Designing a minibinder against RNA-binding protein S4

The target was the bacterial RNA-binding protein S4.

Target sequence: MTITSCRIDKWLWAVRIFRTRSLAKEACTKGNVRLNATVAKASSQVKSGDKIAVKLKARSLDLVVLDVLEKRVGASSVVDYCLDVSPPKSTQTALPASRNTAIRDRGAGRPTKRDRRNIDKLRGR

Starting minibinder: HMLRTILRILENIGEIHAAGDPENGPAIARLFADARAHAARNGPLSQREFDRMMAKHGIPEQYHRRYRRYMRAVNRLLRKVRAAMQ

This is the structural model for those sequences.
Amino acid sequence: MTITSCRIDKWLWAVRIFRTRSLAKEACTKGNVRLNATVAKASSQVKSGDKIAVKLKARSLDLVVLDVLEKRVGASSVVDYCLDVSPPKSTQTALPASRNTAIRDRGAGRPTKRDRRNIDKLRGR
Amino acid sequence: HMLRTILRILENIGEIHAAGDPENGPAIARLFADARAHAARNGPLSQREFDRMMAKHGIPEQYHRRYRRYMRAVNRLLRKVRAAMQ
């Protein structure tokens, strides 16, 4: 009942950051999980007050451990253990590929402009 | 036994959010430092007290609901500490 620490892979699964414990372990192995700013092993021990950063494919999460647990909880109970303190959307969504890429090239030309030209060649003969 | 841990949670929230909004960062840091000091002296902070604290520090309204949620979570922990000390 009064555990004071548990494995970070178990905790991340228990609070529903990952659907399975294997996925949580994999994230640790890939270096996508930091515990108090240090890359975590799957076996790293977490305790109340710890900061956890999780890098996901679409975004990163900043989490604070409110309490530890040994079993996966329902979504409504997660708030008792895990506080998502990720800041509101950063205005620093730098998208270098998006900023200097095909959208700019395509943006000038709508499909209409491209469509008519080969037809003229076909007929024109 | 966990009061120090809870105070660290408040400090961590303040640091993360102050860094995420440099324009409002000083005010955000002051808010959570104030909340931390109150928690250390008096325990849980009522929503009315916290709302006054946010107003005092000029916290933009867009953060109020989010910060209330954080404070509710922290207050739950503070109540557990108080109960355990009895």

However plausible they sound, the structures and binding effects that follow were all computed, not measured.

We began with aspartate in place of Pro44, a binder loop residue with no lasting hold on the target. This variant was predicted to be a stronger binder than the starting design, and it became the incumbent, the design on which the next mutation was made. The aspartate formed no stable contact either, so the contacts did not explain the gain.

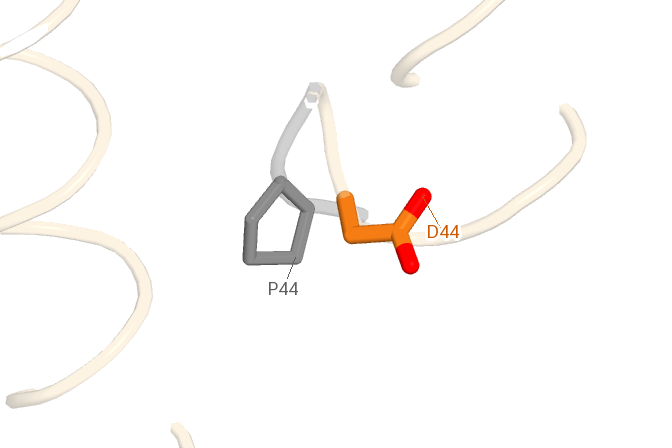
Aspartate (orange) in place of Pro44 (gray), with the old binder laid onto the new pose and no target residue (blue in other close-ups) near enough to draw. Throughout, dashed lines are the polar contacts of just the one model drawn; only those that persist from model to model count as bonds in the text.

Next came arginine in place of Lys80, which reached from the binder's fourth helix to graze the target's Asp80. What happened to predicted binding was that it stayed about put, and the incumbent stood. The arginine formed a salt bridge with target Asp67 and a hydrogen bond to the Asp80 backbone. Perhaps the cost of shedding water and fixing a flexible side chain cancelled their benefit.

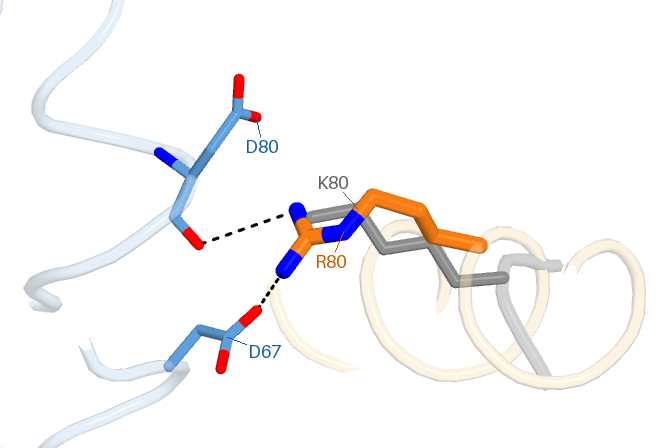
Arginine in place of Lys80, with target Asp67 and Asp80.

The following step put leucine in place of Tyr70, whose ring lay between the fourth helix and the target's Leu83 and Val85. Were the binder to take this on, the expected result would be a large loss of binding, so tyrosine stayed. No reliable bound structure emerged, and we could only suppose that leucine covered that hydrophobic patch poorly.

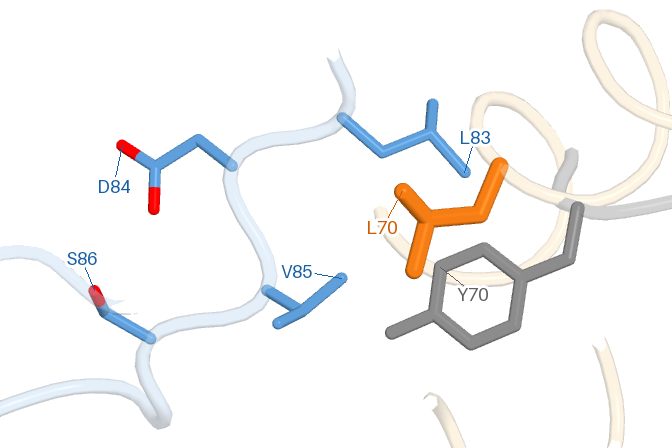
Leucine in place of Tyr70, with target Leu83, Asp84, Val85 and Ser86.

On the binder's first helix came histidine in place of Glu15, the salt-bridge partner of target Lys51. All told, the variant was computed to bind more weakly, and it was dropped. Histidine only brushed the lysine. Being shorter in reach and mostly neutral, it probably could not replace the attraction between opposite charges.

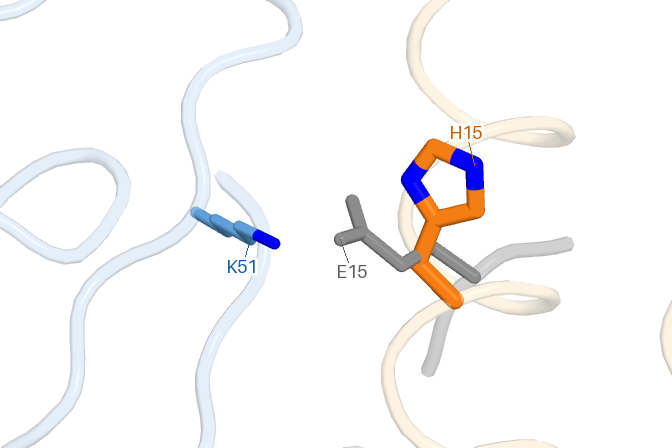
Histidine in place of Glu15, with target Lys51.

Then came glutamate in place of Arg8. This first-helix arginine hydrogen-bonded to the target's Asn36, rested on Gly49 and paired with Asp50, though it also sat near the positive Lys47. Given this mutation, the binder was predicted to bind far worse, so arginine remained. Glutamate kept only a faint touch on Gly49. Reversing the charge likely turned attraction to Asp50 into repulsion, outweighing any relief near Lys47.

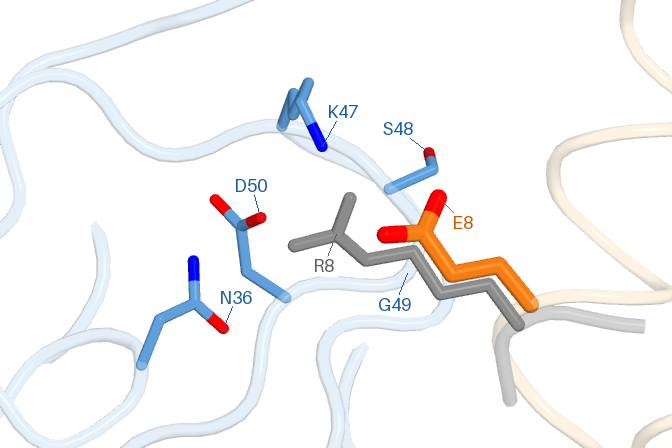
Glutamate in place of Arg8, with target Asn36, Lys47, Gly49 and Asp50.

Another step tried leucine in place of Ile16, a first-helix residue nestled among the target's Lys51, Asp62, Val85 and Pro87. Binding dropped sharply, per the model, and the incumbent held. Leucine retained Asp62 and Val85 but let the others go. Elsewhere, binder Arg8 came off target Gly49, and binder Ala73 off target Leu83. Since leucine and isoleucine are isomers, shape was the likely issue.

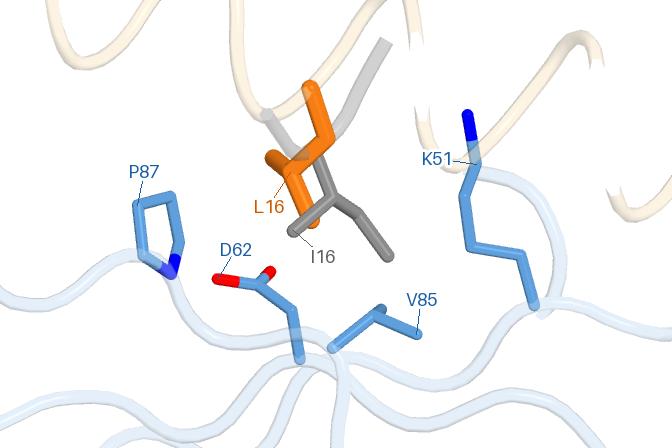
Leucine in place of Ile16, with target Lys51, Asp62, Val85 and Pro87.

Back over the target's Leu83 and Val85, we had tryptophan in place of Tyr70. As a variant of the incumbent, it was a much weaker binder in the prediction, and was set aside. Tryptophan still lay on both residues. Binder Arg66, however, left target Pro88 for a hydrogen bond to the backbone of target Asp84, and binder Ala73 lost Leu83. The larger ring may have crowded its neighbours.

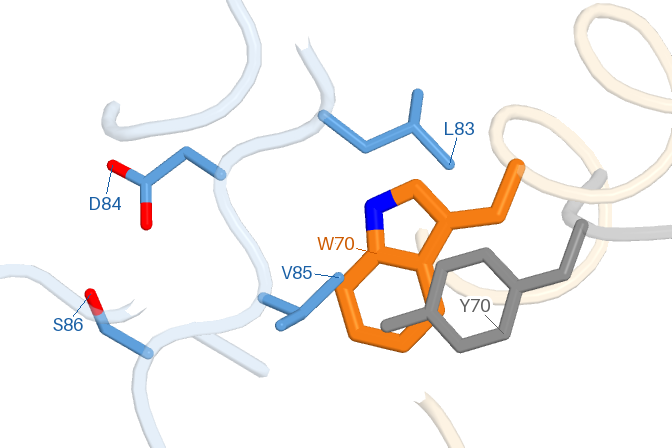
Tryptophan in place of Tyr70, with target Leu83, Asp84, Val85 and Ser86.

Next was valine in place of Ile16, again amid target Lys51, Asp62, Val85 and Pro87. What happened to modelled binding was that it went down steeply, so isoleucine stayed. Valine reached only Val85 and Pro87, although binder Ile13 picked up target Leu83. Valine branches like isoleucine but lacks a carbon, so together with leucine it suggested that this site needed both the branching and the length.

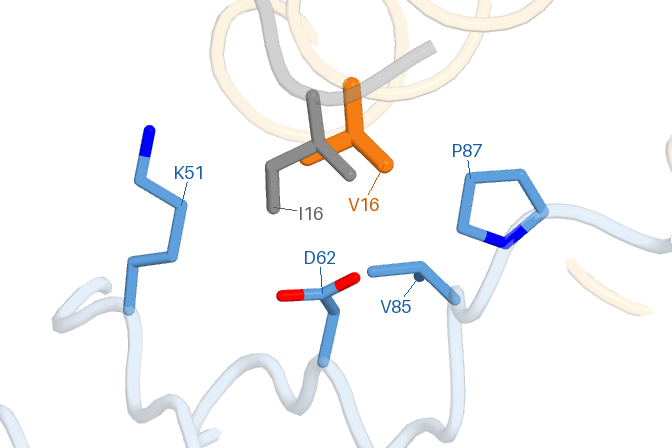
Valine in place of Ile16, with target Lys51, Asp62, Val85 and Pro87.

Then we had methionine in place of Tyr70, the ring covering target Leu83 and Val85. Were the binder to adopt it, the computed result would be a severe loss of binding, and it was not kept. Methionine merely skimmed the target from Leu83 to Val85, and the binder shifted. Its Ile9, His17 and Ala73 lost their packing against target Gly49, Pro87 and Leu83, respectively. A flat ring of tyrosine's size seemed to seat the binder as leucine, tryptophan and methionine could not.

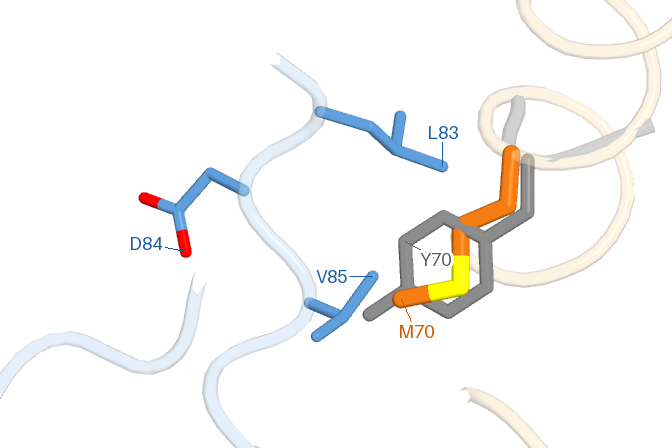
Methionine in place of Tyr70, with the old binder laid onto the new pose beside target Leu83, Asp84 and Val85.

Earlier along the fourth helix came leucine in place of Tyr63, which leaned on target Pro88. All told, this variant was predicted to bind much the same, leaving the incumbent unchanged. Leucine hardly reached the proline, and binder Arg76 lost its salt bridge to target Asp80. Apparently neither contact was decisive here.

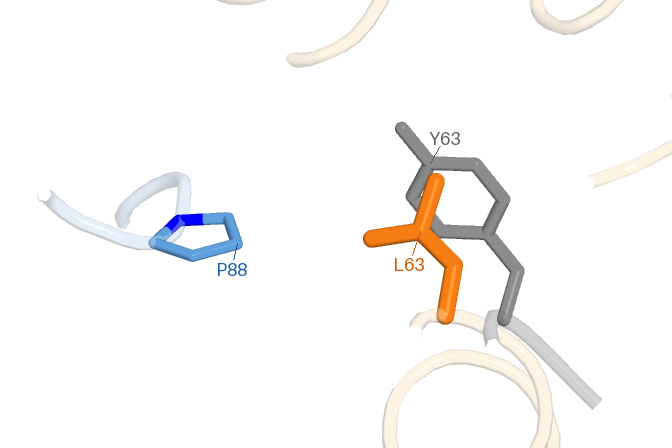
Leucine in place of Tyr63, with target Pro88.

The next mutation was glutamine in place of His17, a first-helix residue that hydrogen-bonded to the target's Val85 backbone and rested against Pro87. Given glutamine, the binder was expected to bind better, and this became the incumbent, carrying Asp44 along. Glutamine kept the hydrogen bond and gave up Pro87, while binder Ile13 settled onto target Leu83. A slimmer side chain may have let the helix sit more comfortably.

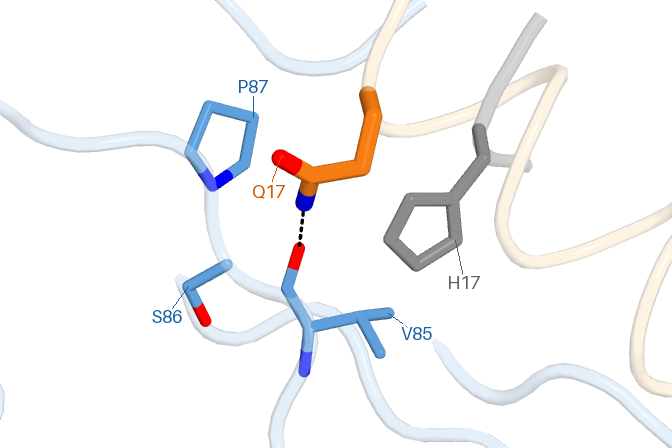
Glutamine in place of His17, with target Val85, Ser86 and Pro87.

A further step tried leucine in place of Gly43, a binder loop residue with no persistent target contact. Binding held roughly steady, per the model, and glycine stayed. The binder's pose moved, but leucine found no steady partner, which probably left it little to add.

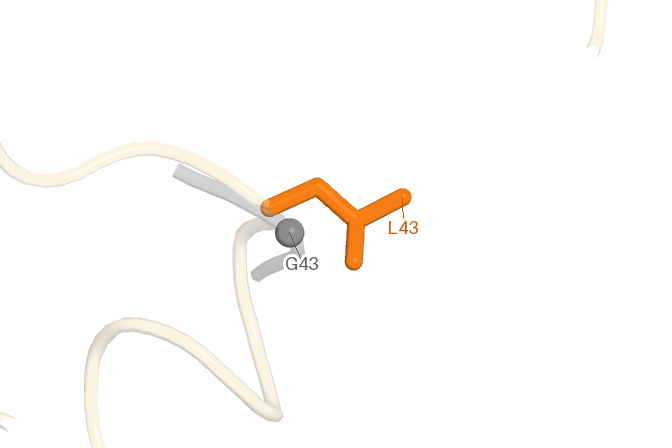
Leucine in place of Gly43, with the old binder laid onto the new pose and no target residue near enough to draw.

Then came glutamate in place of Gln17, the binder's link to the backbone of target Val85. As a variant of the incumbent, it was modelled as a weaker binder and passed over. Glutamate only grazed Val85, and the pose changed. Binder Arg69 gained a hydrogen bond to the target's Asp84 backbone, but binder Arg66 lost one to the target's Ser86 backbone, and binder Tyr63 left target Pro88. A negative charge beside backbone carbonyl oxygens was a plausible cause.

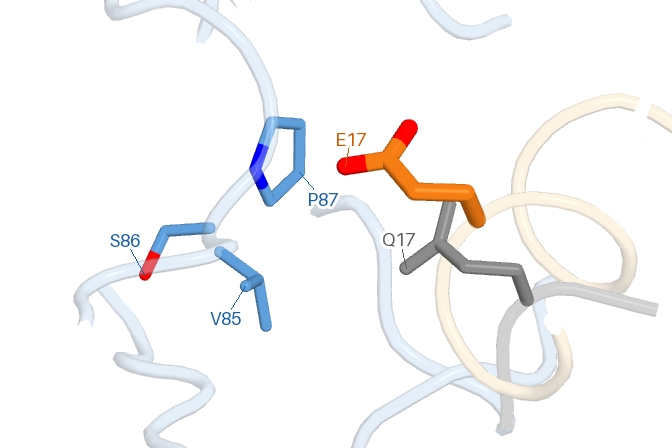
Glutamate in place of Gln17, with target Val85, Ser86 and Pro87.

We moved to isoleucine in place of Pro22, a binder loop residue that did not consistently meet the target. What happened to computed binding was essentially nothing, and proline remained. Isoleucine made no durable contact either, so its hydrophobic surface presumably went unused.

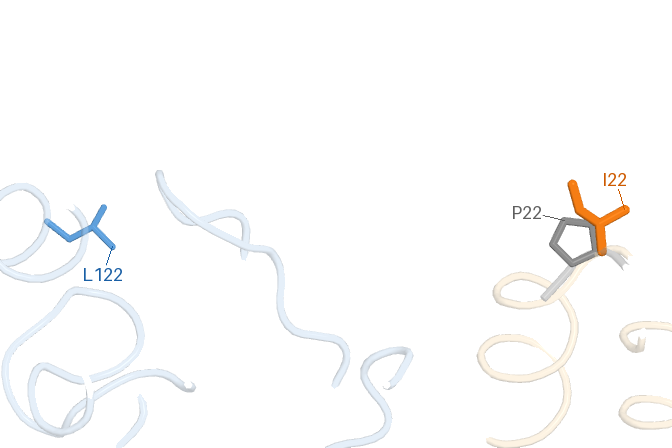
Isoleucine in place of Pro22, with target Leu122.

Next was valine in place of Gln17, whose amide hydrogen-bonded to the target's Val85 backbone. Were the binder to take on valine, the predicted result would be no real change, so glutamine stayed. Valine scarcely met Val85, and the binder shifted. Its Arg8, Tyr63 and Arg66 lost contacts with target Gly49, Pro88 and Ser86, respectively, while its His1 engaged target Ser48, Leu66 and Asp67. Those gains may have compensated. The hydrogen bond thus looked dispensable, which pointed again to charge as glutamate's problem.

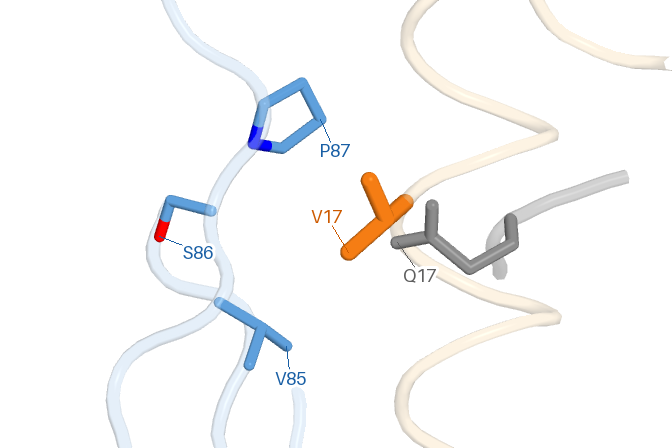
Valine in place of Gln17, with target Val85, Ser86 and Pro87.

On the fourth helix came valine in place of Ala73, which lightly touched the target's Leu66 and Leu83. All told, the variant was predicted to bind more strongly, and it became the incumbent. Valine pressed against Leu66, while binder His1 gained a hydrogen bond to that residue's backbone and contact with target Asp67. The added methyl groups likely filled hydrophobic space that alanine had left open.

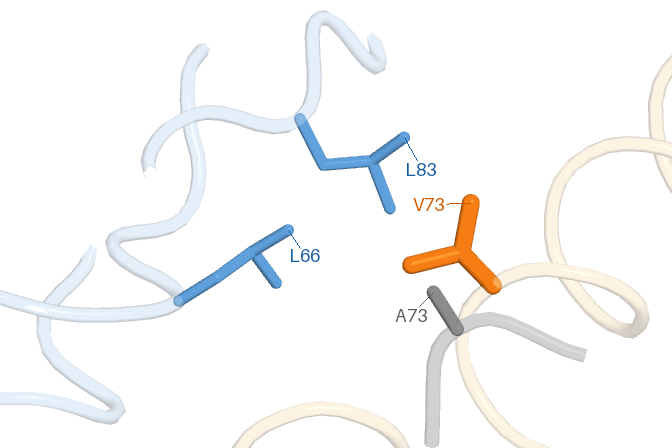
Valine in place of Ala73, with target Leu66 and Leu83.

Then came serine in place of Asp21, a binder loop residue without a regular partner on the target. Given serine, the binder was expected to bind about as before, and the incumbent stood. Serine had no regular partner either. Binder Arg8 gained hydrogen bonds to target Asn36 and the Gly49 backbone, and binder Ile9 met Gly49, but the contacts did not explain why this brought no advantage.

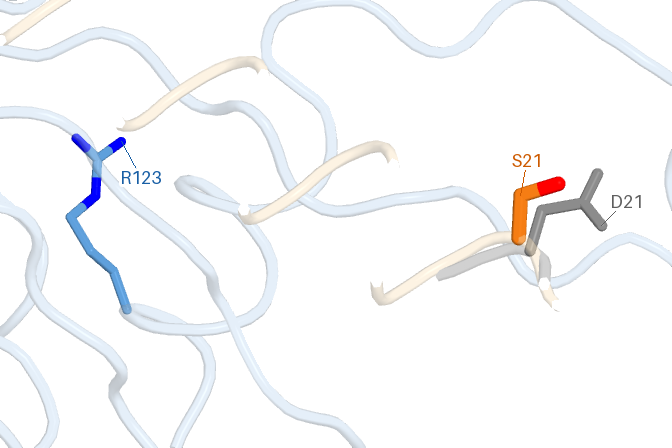
Serine in place of Asp21, with target Arg123.

The best design overall carried aspartate in place of Pro44, glutamine in place of His17 and valine in place of Ala73. It was predicted to bind far better than the start, with a confidently modelled interface.

Final sequence: HMLRTILRILENIGEIQAAGDPENGPAIARLFADARAHAARNGDLSQREFDRMMAKHGIPEQYHRRYRRYMRVVNRLLRKVRAAMQ

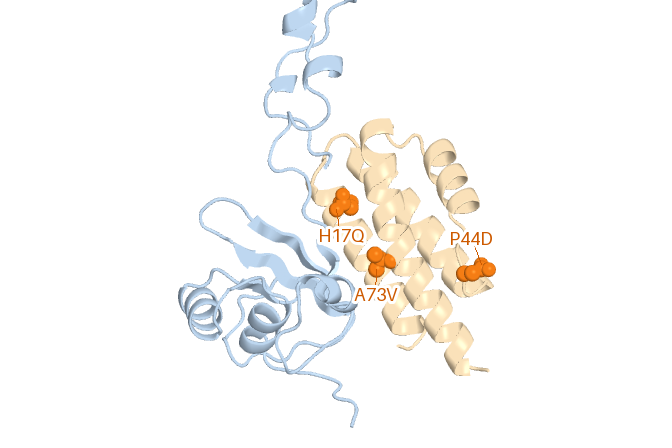
The final complex, with the target pale blue, the binder pale orange and the side chains that differ from the start as orange spheres.

So what did this target want? The predictions favored two helices covering its hydrophobic Val64, Leu66, Leu83 and Val85, using the binder's Ile9, Ile13, Ile16, Tyr70 and Val73. Fit appeared to matter closely: isoleucine at binder position 16, tyrosine at 70, and a hydrophobic side chain a little larger than alanine at 73. Around that core they favored complementary charge, positive at binder position 8 near target Asp50 and negative at 15 beside target Lys51. Position 17 did best with neutral glutamine or valine.

The predictions argued against reshaping binder Ile16 or Tyr70, removing the charge at 15, or putting a negative charge at 8 or 17. An extra salt bridge from binder position 80 offered no expected benefit, and neither did the loop mutations, apart from the unexplained preference for aspartate at 44.